User: The target is an RCK N-terminal domain-containing protein from Chloroflexota.

Target sequence: MNVLAIGSKITIKRICNEIIDKVETINLVDYTNNNFLNWDSLHSNKIQFYSGDIQKIETLIKSNLDNTDIVIVHARNDIESLFIAQKSKINTNMSVFVILEDLSVAEIFESIGFIILDSHNLKITKINNKLGN

Starting minibinder: MSRLQKLVKKLVELSKDIKALHNMAKIALKIVEEAEANGDIKRRKMGARIFKFAAGILVEQNPDDPRAKKLYEDSKKVFKKVMKE

Folding the sequences together gives this model.
Amino acid sequence: MNVLAIGSKITIKRICNEIIDKVETINLVDYTNNNFLNWDSLHSNKIQFYSGDIQKIETLIKSNLDNTDIVIVHARNDIESLFIAQKSKINTNMSVFVILEDLSVAEIFESIGFIILDSHNLKITKINNKLGN
Amino acid sequence: MSRLQKLVKKLVELSKDIKALHNMAKIALKIVEEAEANGDIKRRKMGARIFKFAAGILVEQNPDDPRAKKLYEDSKKVFKKVMKE
């Protein structure tokens, strides 16, 4: 399975550390490569880092969105995360996880096909279930 | 890839961005309306923020489009009303 992780918050780093042995690739993208400077623990031939305007579909496509099975989004704020997640779901077989700080709208976004993760109580097991053990 | 193929690809990418923003605005209005009916102030405020965000980018990208201008003005009215409460 190929993963695209969008954003550089600690939640993304934690998820990547948990799943790296269970996936084929992880593509990581944020606004600048400087946001990944201290990510030495994720040094692997499975990992590729990208930078660009993550609100643009062009940036996501350059980060291998077209060949991605799982998208995980944790951007600068919840609204940006929801916008990027909406843009990322380009086919029905793709799983899109959105990490939110405020869960007040989680139910409606779940009803349209997103998987919501609570940034304050991160349930990484939801991602593991999509990886199939 | 030819110059024409690159231009067509970029236009397709731009239209997907605009479509995503319109979808966000529609979802946000639905959130505001349902949250008002249910008395859910926190959800209503988040919906109003999402609506203003999406409409703001749409008008920024299409400043001469009267539909984008109206949507943004509507989003500001909704935001002011909801945040007063």

All structures and binding effects here are computed, not measured.

Round 1 is L21K+R49H. Binder L21 rests against target F83, and R49 grazes target I79. Does this compromise recognition?

Model: Yes, predicted recognition suffers, so the starting sequence remains the working design. The variant has no reliable pose. A charge beside the hydrophobic F83 may be costly, though either edit could be responsible.

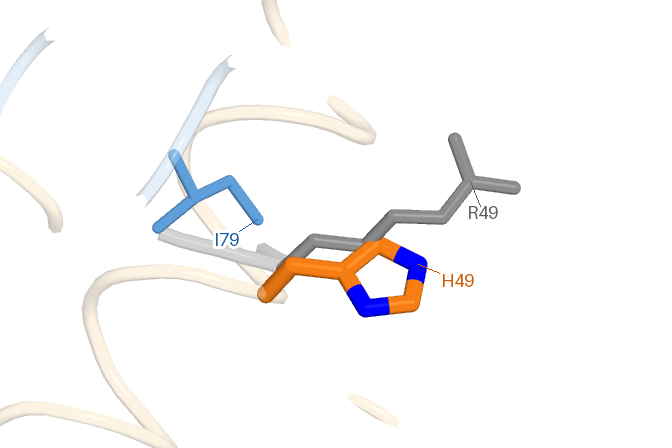
R49H near target I79, overlaid on the earlier pose, with the old side chain gray, the new one orange and target residues blue. These views use one predicted model apiece and draw its polar contacts as dashes; the text follows the consensus of the predictions, so the two can differ.

User: Round 2 is R43V+I57V. Binder R43 hydrogen-bonds to target S104's backbone and pairs with E107, while binder I57 brushes target Q55. Any binding benefit?

Model: None. It's a predicted liability and is dropped. No convincing placement emerges, perhaps because valine cannot replace arginine's polar interactions.

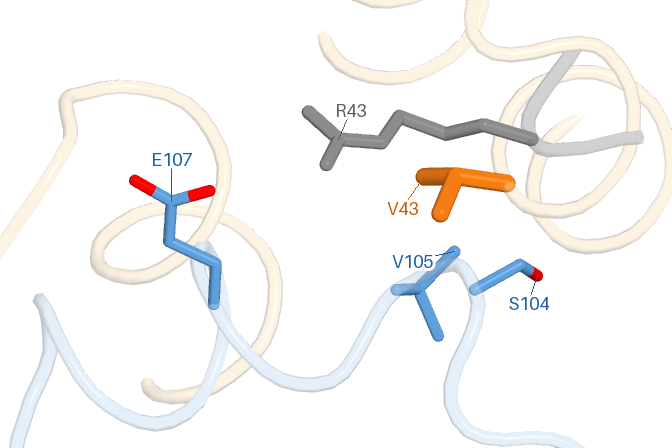
R43V on the earlier pose, with target S104, V105 and E107.

User: Round 3 is E13Y+A20T. Binder E13 touches target I57, I61 and the like-charged E58; A20 touches target F83 and K87. What is the expected outcome?

Model: Probably diminished binding, so neither stays. The pose is uncertain, leaving unexplained why removing a possible repulsion brings no net gain.

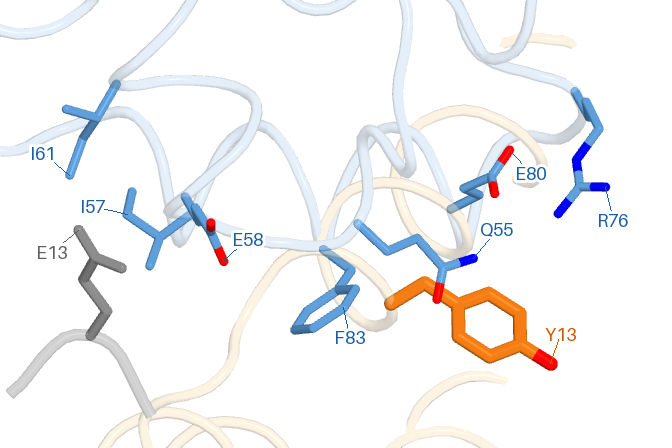
E13Y on the earlier pose, with target residues including I57, E58 and I61.

User: Round 4 is F53D+Q61N. Binder F53 lies against target I79 and F83, and Q61 just reaches target K56. Is recognition compromised?

Model: No, predicted recognition improves, and both edits enter the working design. The binder shifts, with its D53 against target N77 and I79 and its N61 hydrogen-bonding to target Q55 and K56. Those bonds may seat helix 3 better, but neither edit is tested alone.

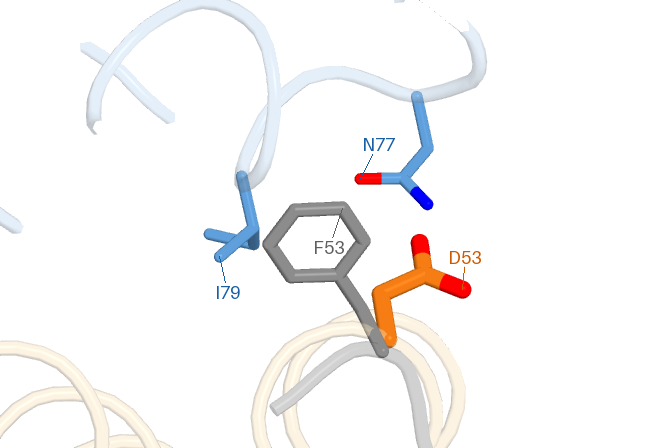
F53D with target N77 and I79, the old binder overlaid on the new pose.

User: Round 5 is D17T+E60L. Binder loop residue D17 touches target F83 and forms a salt bridge with K87. Binder E60 bonds with target Q55 and R76, near the like-charged E80. Any benefit?

Model: None. It's a large predicted liability and is discarded. There is no dependable pose, plausibly because both edits remove salt bridges.

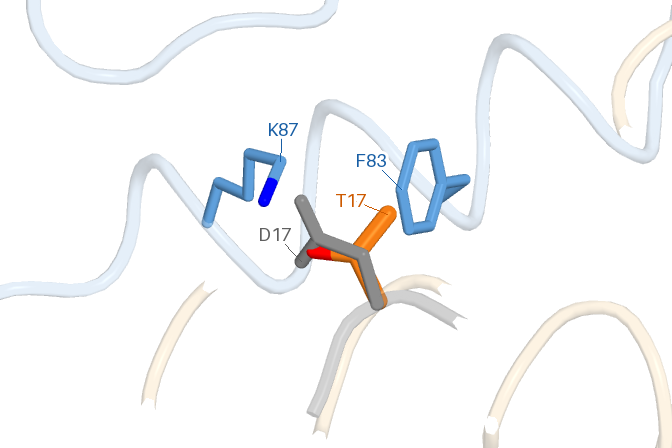
D17T on the earlier pose, with target F83 and K87.

User: Round 6 is D17N alone, changing that same partner of target F83 and K87. What outcome is expected?

Model: Probably much weaker binding, so D17 stays. The binder moves, N17 only skims target Q86, and helix 2 loses contacts with target I108 and F109. Asparagine is close to aspartate in shape, suggesting that the charge matters in this design.

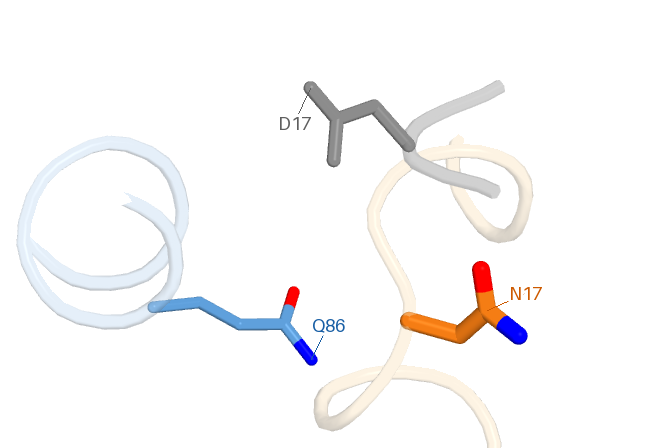
D17N with target Q86, the old binder overlaid on the new pose.

User: Round 7 is M24F+M46L. Binder M24 in helix 2 meets target F109, and M46 in helix 3 meets target S104 and I108. Does recognition suffer?

Model: Yes, severely in the prediction, so both methionines remain. F24 touches target I79 and F109, while L46 keeps I108 but loses S104. Flexible side chains may fit this hydrophobic patch better, though the contacts hardly explain so large a drop.

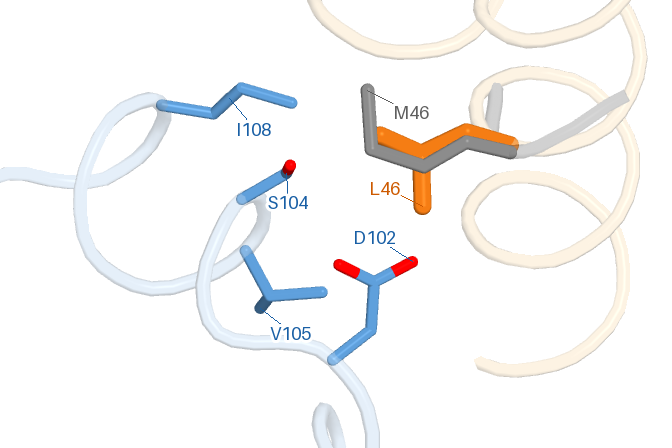
M46L with target D102, S104, V105 and I108.

User: Round 8 is I57H. Binder I57 now sits against target I79, E80 and F83. Any binding benefit?

Model: None. It's a major predicted setback, so isoleucine stays. The variant cannot be placed reliably. A polar ring probably suits I79 and F83 less well than an aliphatic side chain does.

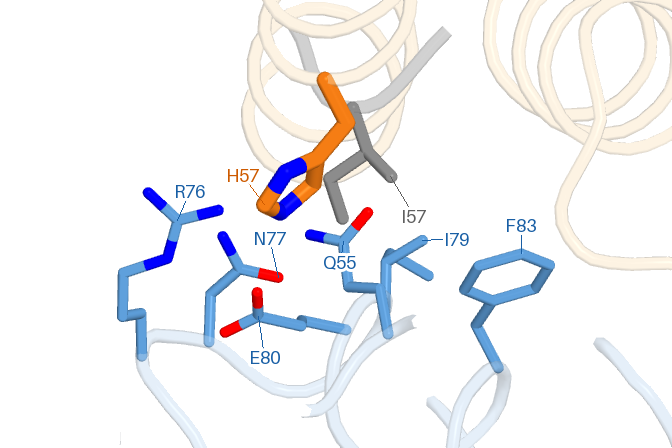
I57H on the earlier pose, with target residues including I79, E80 and F83.

User: Round 9 is D17F, again replacing the aspartate beside target F83 and K87. What is the expected effect?

Model: Probably greatly diminished binding, and the edit is dropped. No trustworthy pose results. Like threonine and asparagine, phenylalanine cannot form the salt bridge with K87, a likely common cause.

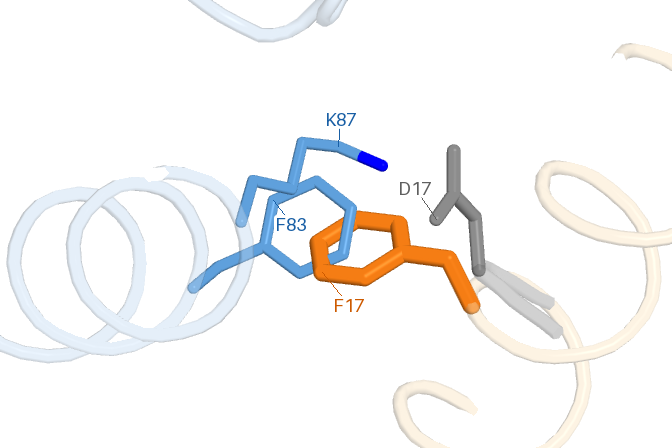
D17F on the earlier pose, with target F83 and K87.

User: Round 10 is I31A+E60W. Binder I31 touches target I108, and E60 bonds with target Q55 and R76 near E80. Does the pair compromise recognition?

Model: No, modelled recognition improves, and both are carried forward. A31 has no consistent contact, while W60 lies against target Y31, D53, Q55 and R76, hydrogen-bonding to that D53. The broad ring and relief of repulsion from E80 may help, though I31A could contribute. Binder D17 loses its contacts with target F83 and K87, so that salt bridge appears dispensable here.

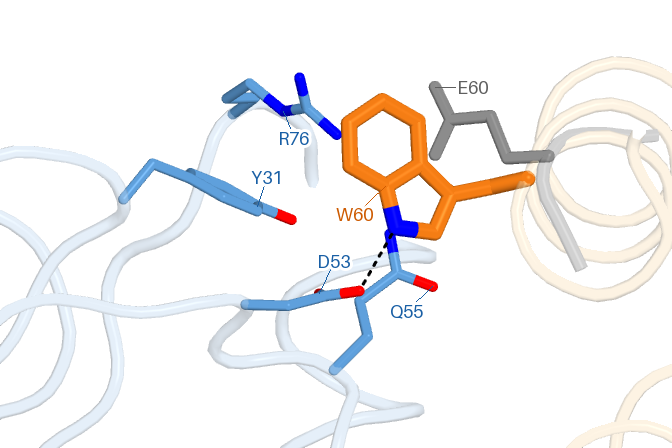
E60W with target Y31, D53, Q55 and R76.

User: Round 11 is N23S+D53E. Binder N23 hydrogen-bonds to target Q86, and binder D53 contacts target N77 and I79. Any gain in binding?

Model: None. The predicted loss is large, and neither is kept. E53 retains both neighbours, but S23 scarcely reaches Q86, and binder A20 loses its backbone hydrogen bond to it. A looser hold on Q86 is a plausible cause, although the longer acid may also hurt.

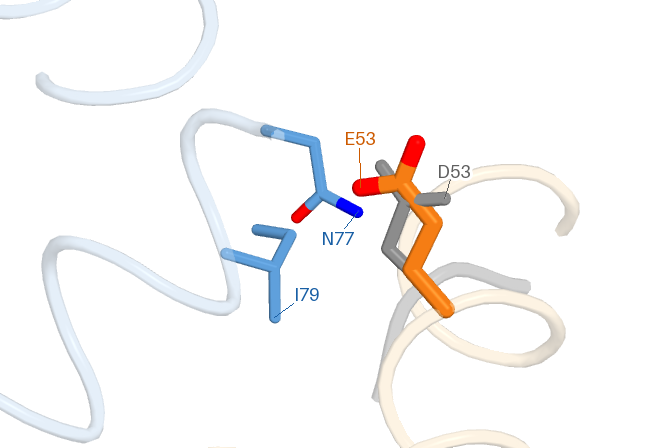
D53E with target N77 and I79.

User: Round 12 is A20E. Binder A20 in helix 2 touches target F83 and Q86, with a backbone hydrogen bond to the latter. What binding outcome is expected?

Model: Probably much improved binding, and E20 joins the working design. It keeps those contacts and adds packing and a salt bridge with target K87. The gain likely comes from giving that lysine an acidic partner again.

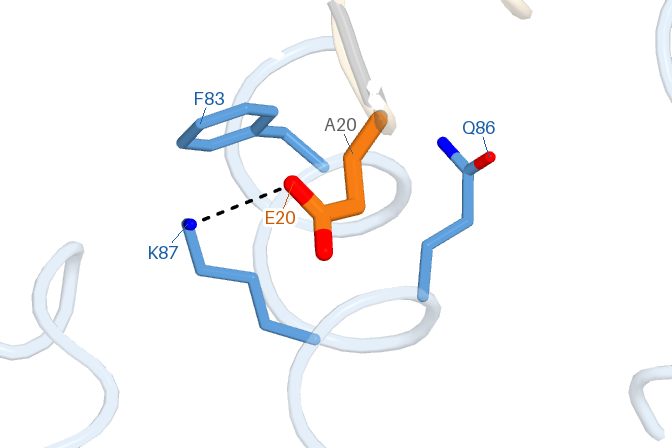
A20E with target F83, Q86 and K87.

User: Round 13 is E20F+A31Y. Binder E20 engages target F83, Q86 and K87, and A31 now touches target I108. Is recognition compromised?

Model: Yes, predicted recognition falls sharply, so both are rejected. Binder Y31 still meets I108, and F20 contacts target I79, L82, F83 and Q86 without glutamate's polar bonds. Binder D17 regains target K87, but M24 loses target L82 and F83. The ring at 20 may crowd out M24, though the tyrosine's share is unknown.

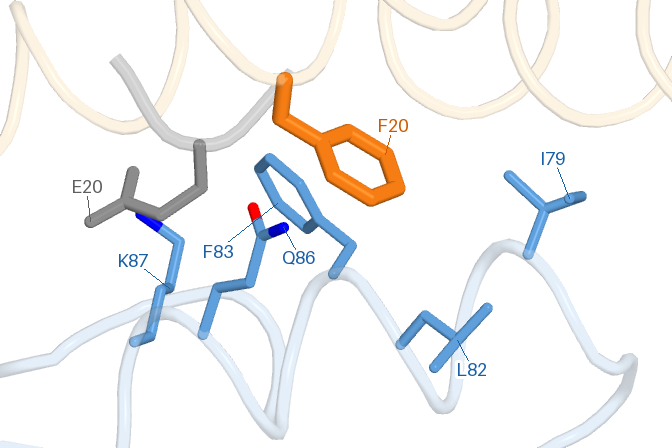
E20F with target I79, L82, F83, Q86 and K87.

User: Round 14 is I50L. Binder I50 in helix 3 nestles against target I79, I108 and F109. Any benefit?

Model: No predicted benefit, no harm, so I50 stays. L50 touches target I79 and V105, while binder I57 loses I79. One set of hydrophobic contacts seems to substitute for another.

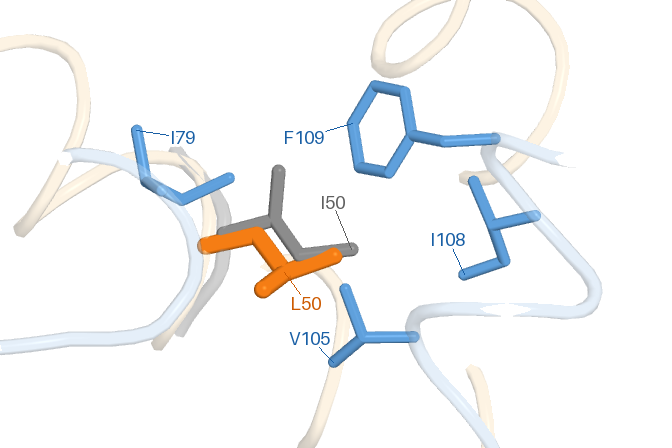
I50L with target I79, V105, I108 and F109.

User: Round 15 is A54Q. Binder A54 in helix 3 makes only glancing contact with target I79. What is the expected outcome?

Model: Probably far weaker binding, so alanine remains. The variant finds no clear pose, perhaps because there is too little room here for a longer, polar side chain.

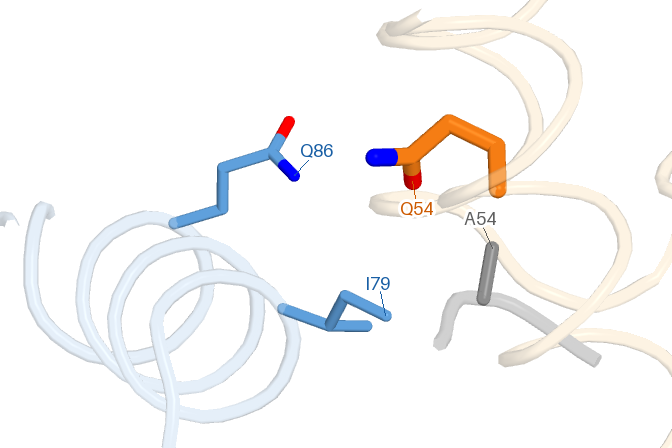
A54Q on the earlier pose, with target I79 and Q86.

User: Round 16 is W60R. Binder W60 covers target Y31, D53, Q55 and R76 and hydrogen-bonds to that aspartate. Does this compromise recognition?

Model: No, predicted recognition is about the same, and W60 stays. R60 keeps Y31 and Q55 and forms a salt bridge with target D53, a gain possibly offset by repulsion from R76.

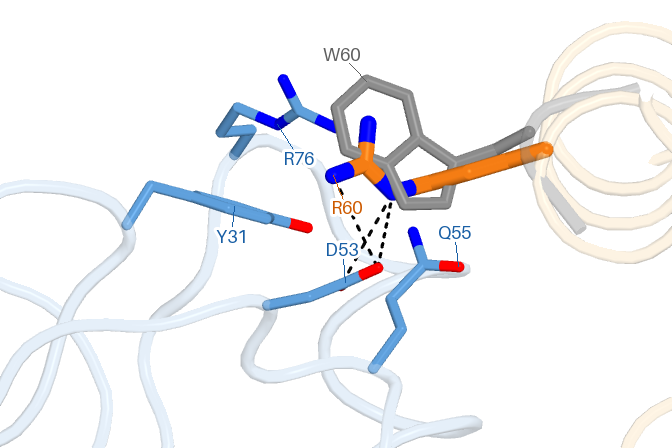
W60R with target Y31, D53, Q55 and R76.

User: Which design is best overall?

Model: The one carrying A20E+I31A+F53D+E60W+Q61N. It is predicted to bind far better than the start, with a confidently modelled interface.

Final sequence: MSRLQKLVKKLVELSKDIKELHNMAKIALKAVEEAEANGDIKRRKMGARIFKDAAGILVWNNPDDPRAKKLYEDSKKVFKKVMKE

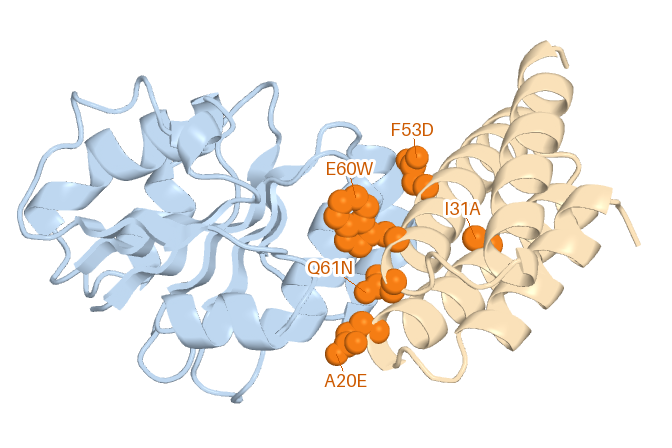
The final complex, with the target pale blue, the binder pale orange and side chains that differ from the start as orange spheres.

User: What does this target want from a binder?

Model: The predictions favor a hydrophobic centre, with binder L21, M24, I27, M46, I50 and I57 covering the target surface around I79, F83, I108 and F109. Methionines and aliphatic side chains suit it, and position 50 accepts isoleucine or leucine.

Around that centre, they favor an acid facing target K87, supplied first by binder D17 and finally by E20, and hydrogen-bonding amides at 23 for target Q86 and at 61 for target Q55 and K56. Position 60 suits a large side chain that can lie against target Y31 and bond to target D53, as tryptophan and arginine do. Aspartate appears to suit binder position 53, though the evidence there, as at 23, 24, 46 and 61, comes from paired edits.

The predictions argue against leaving K87 without an acidic partner, loosening the bonds to Q86, or placing histidine at binder position 57 or glutamine at 54. More tentatively, they also disfavor aromatic rings at 20 and 24.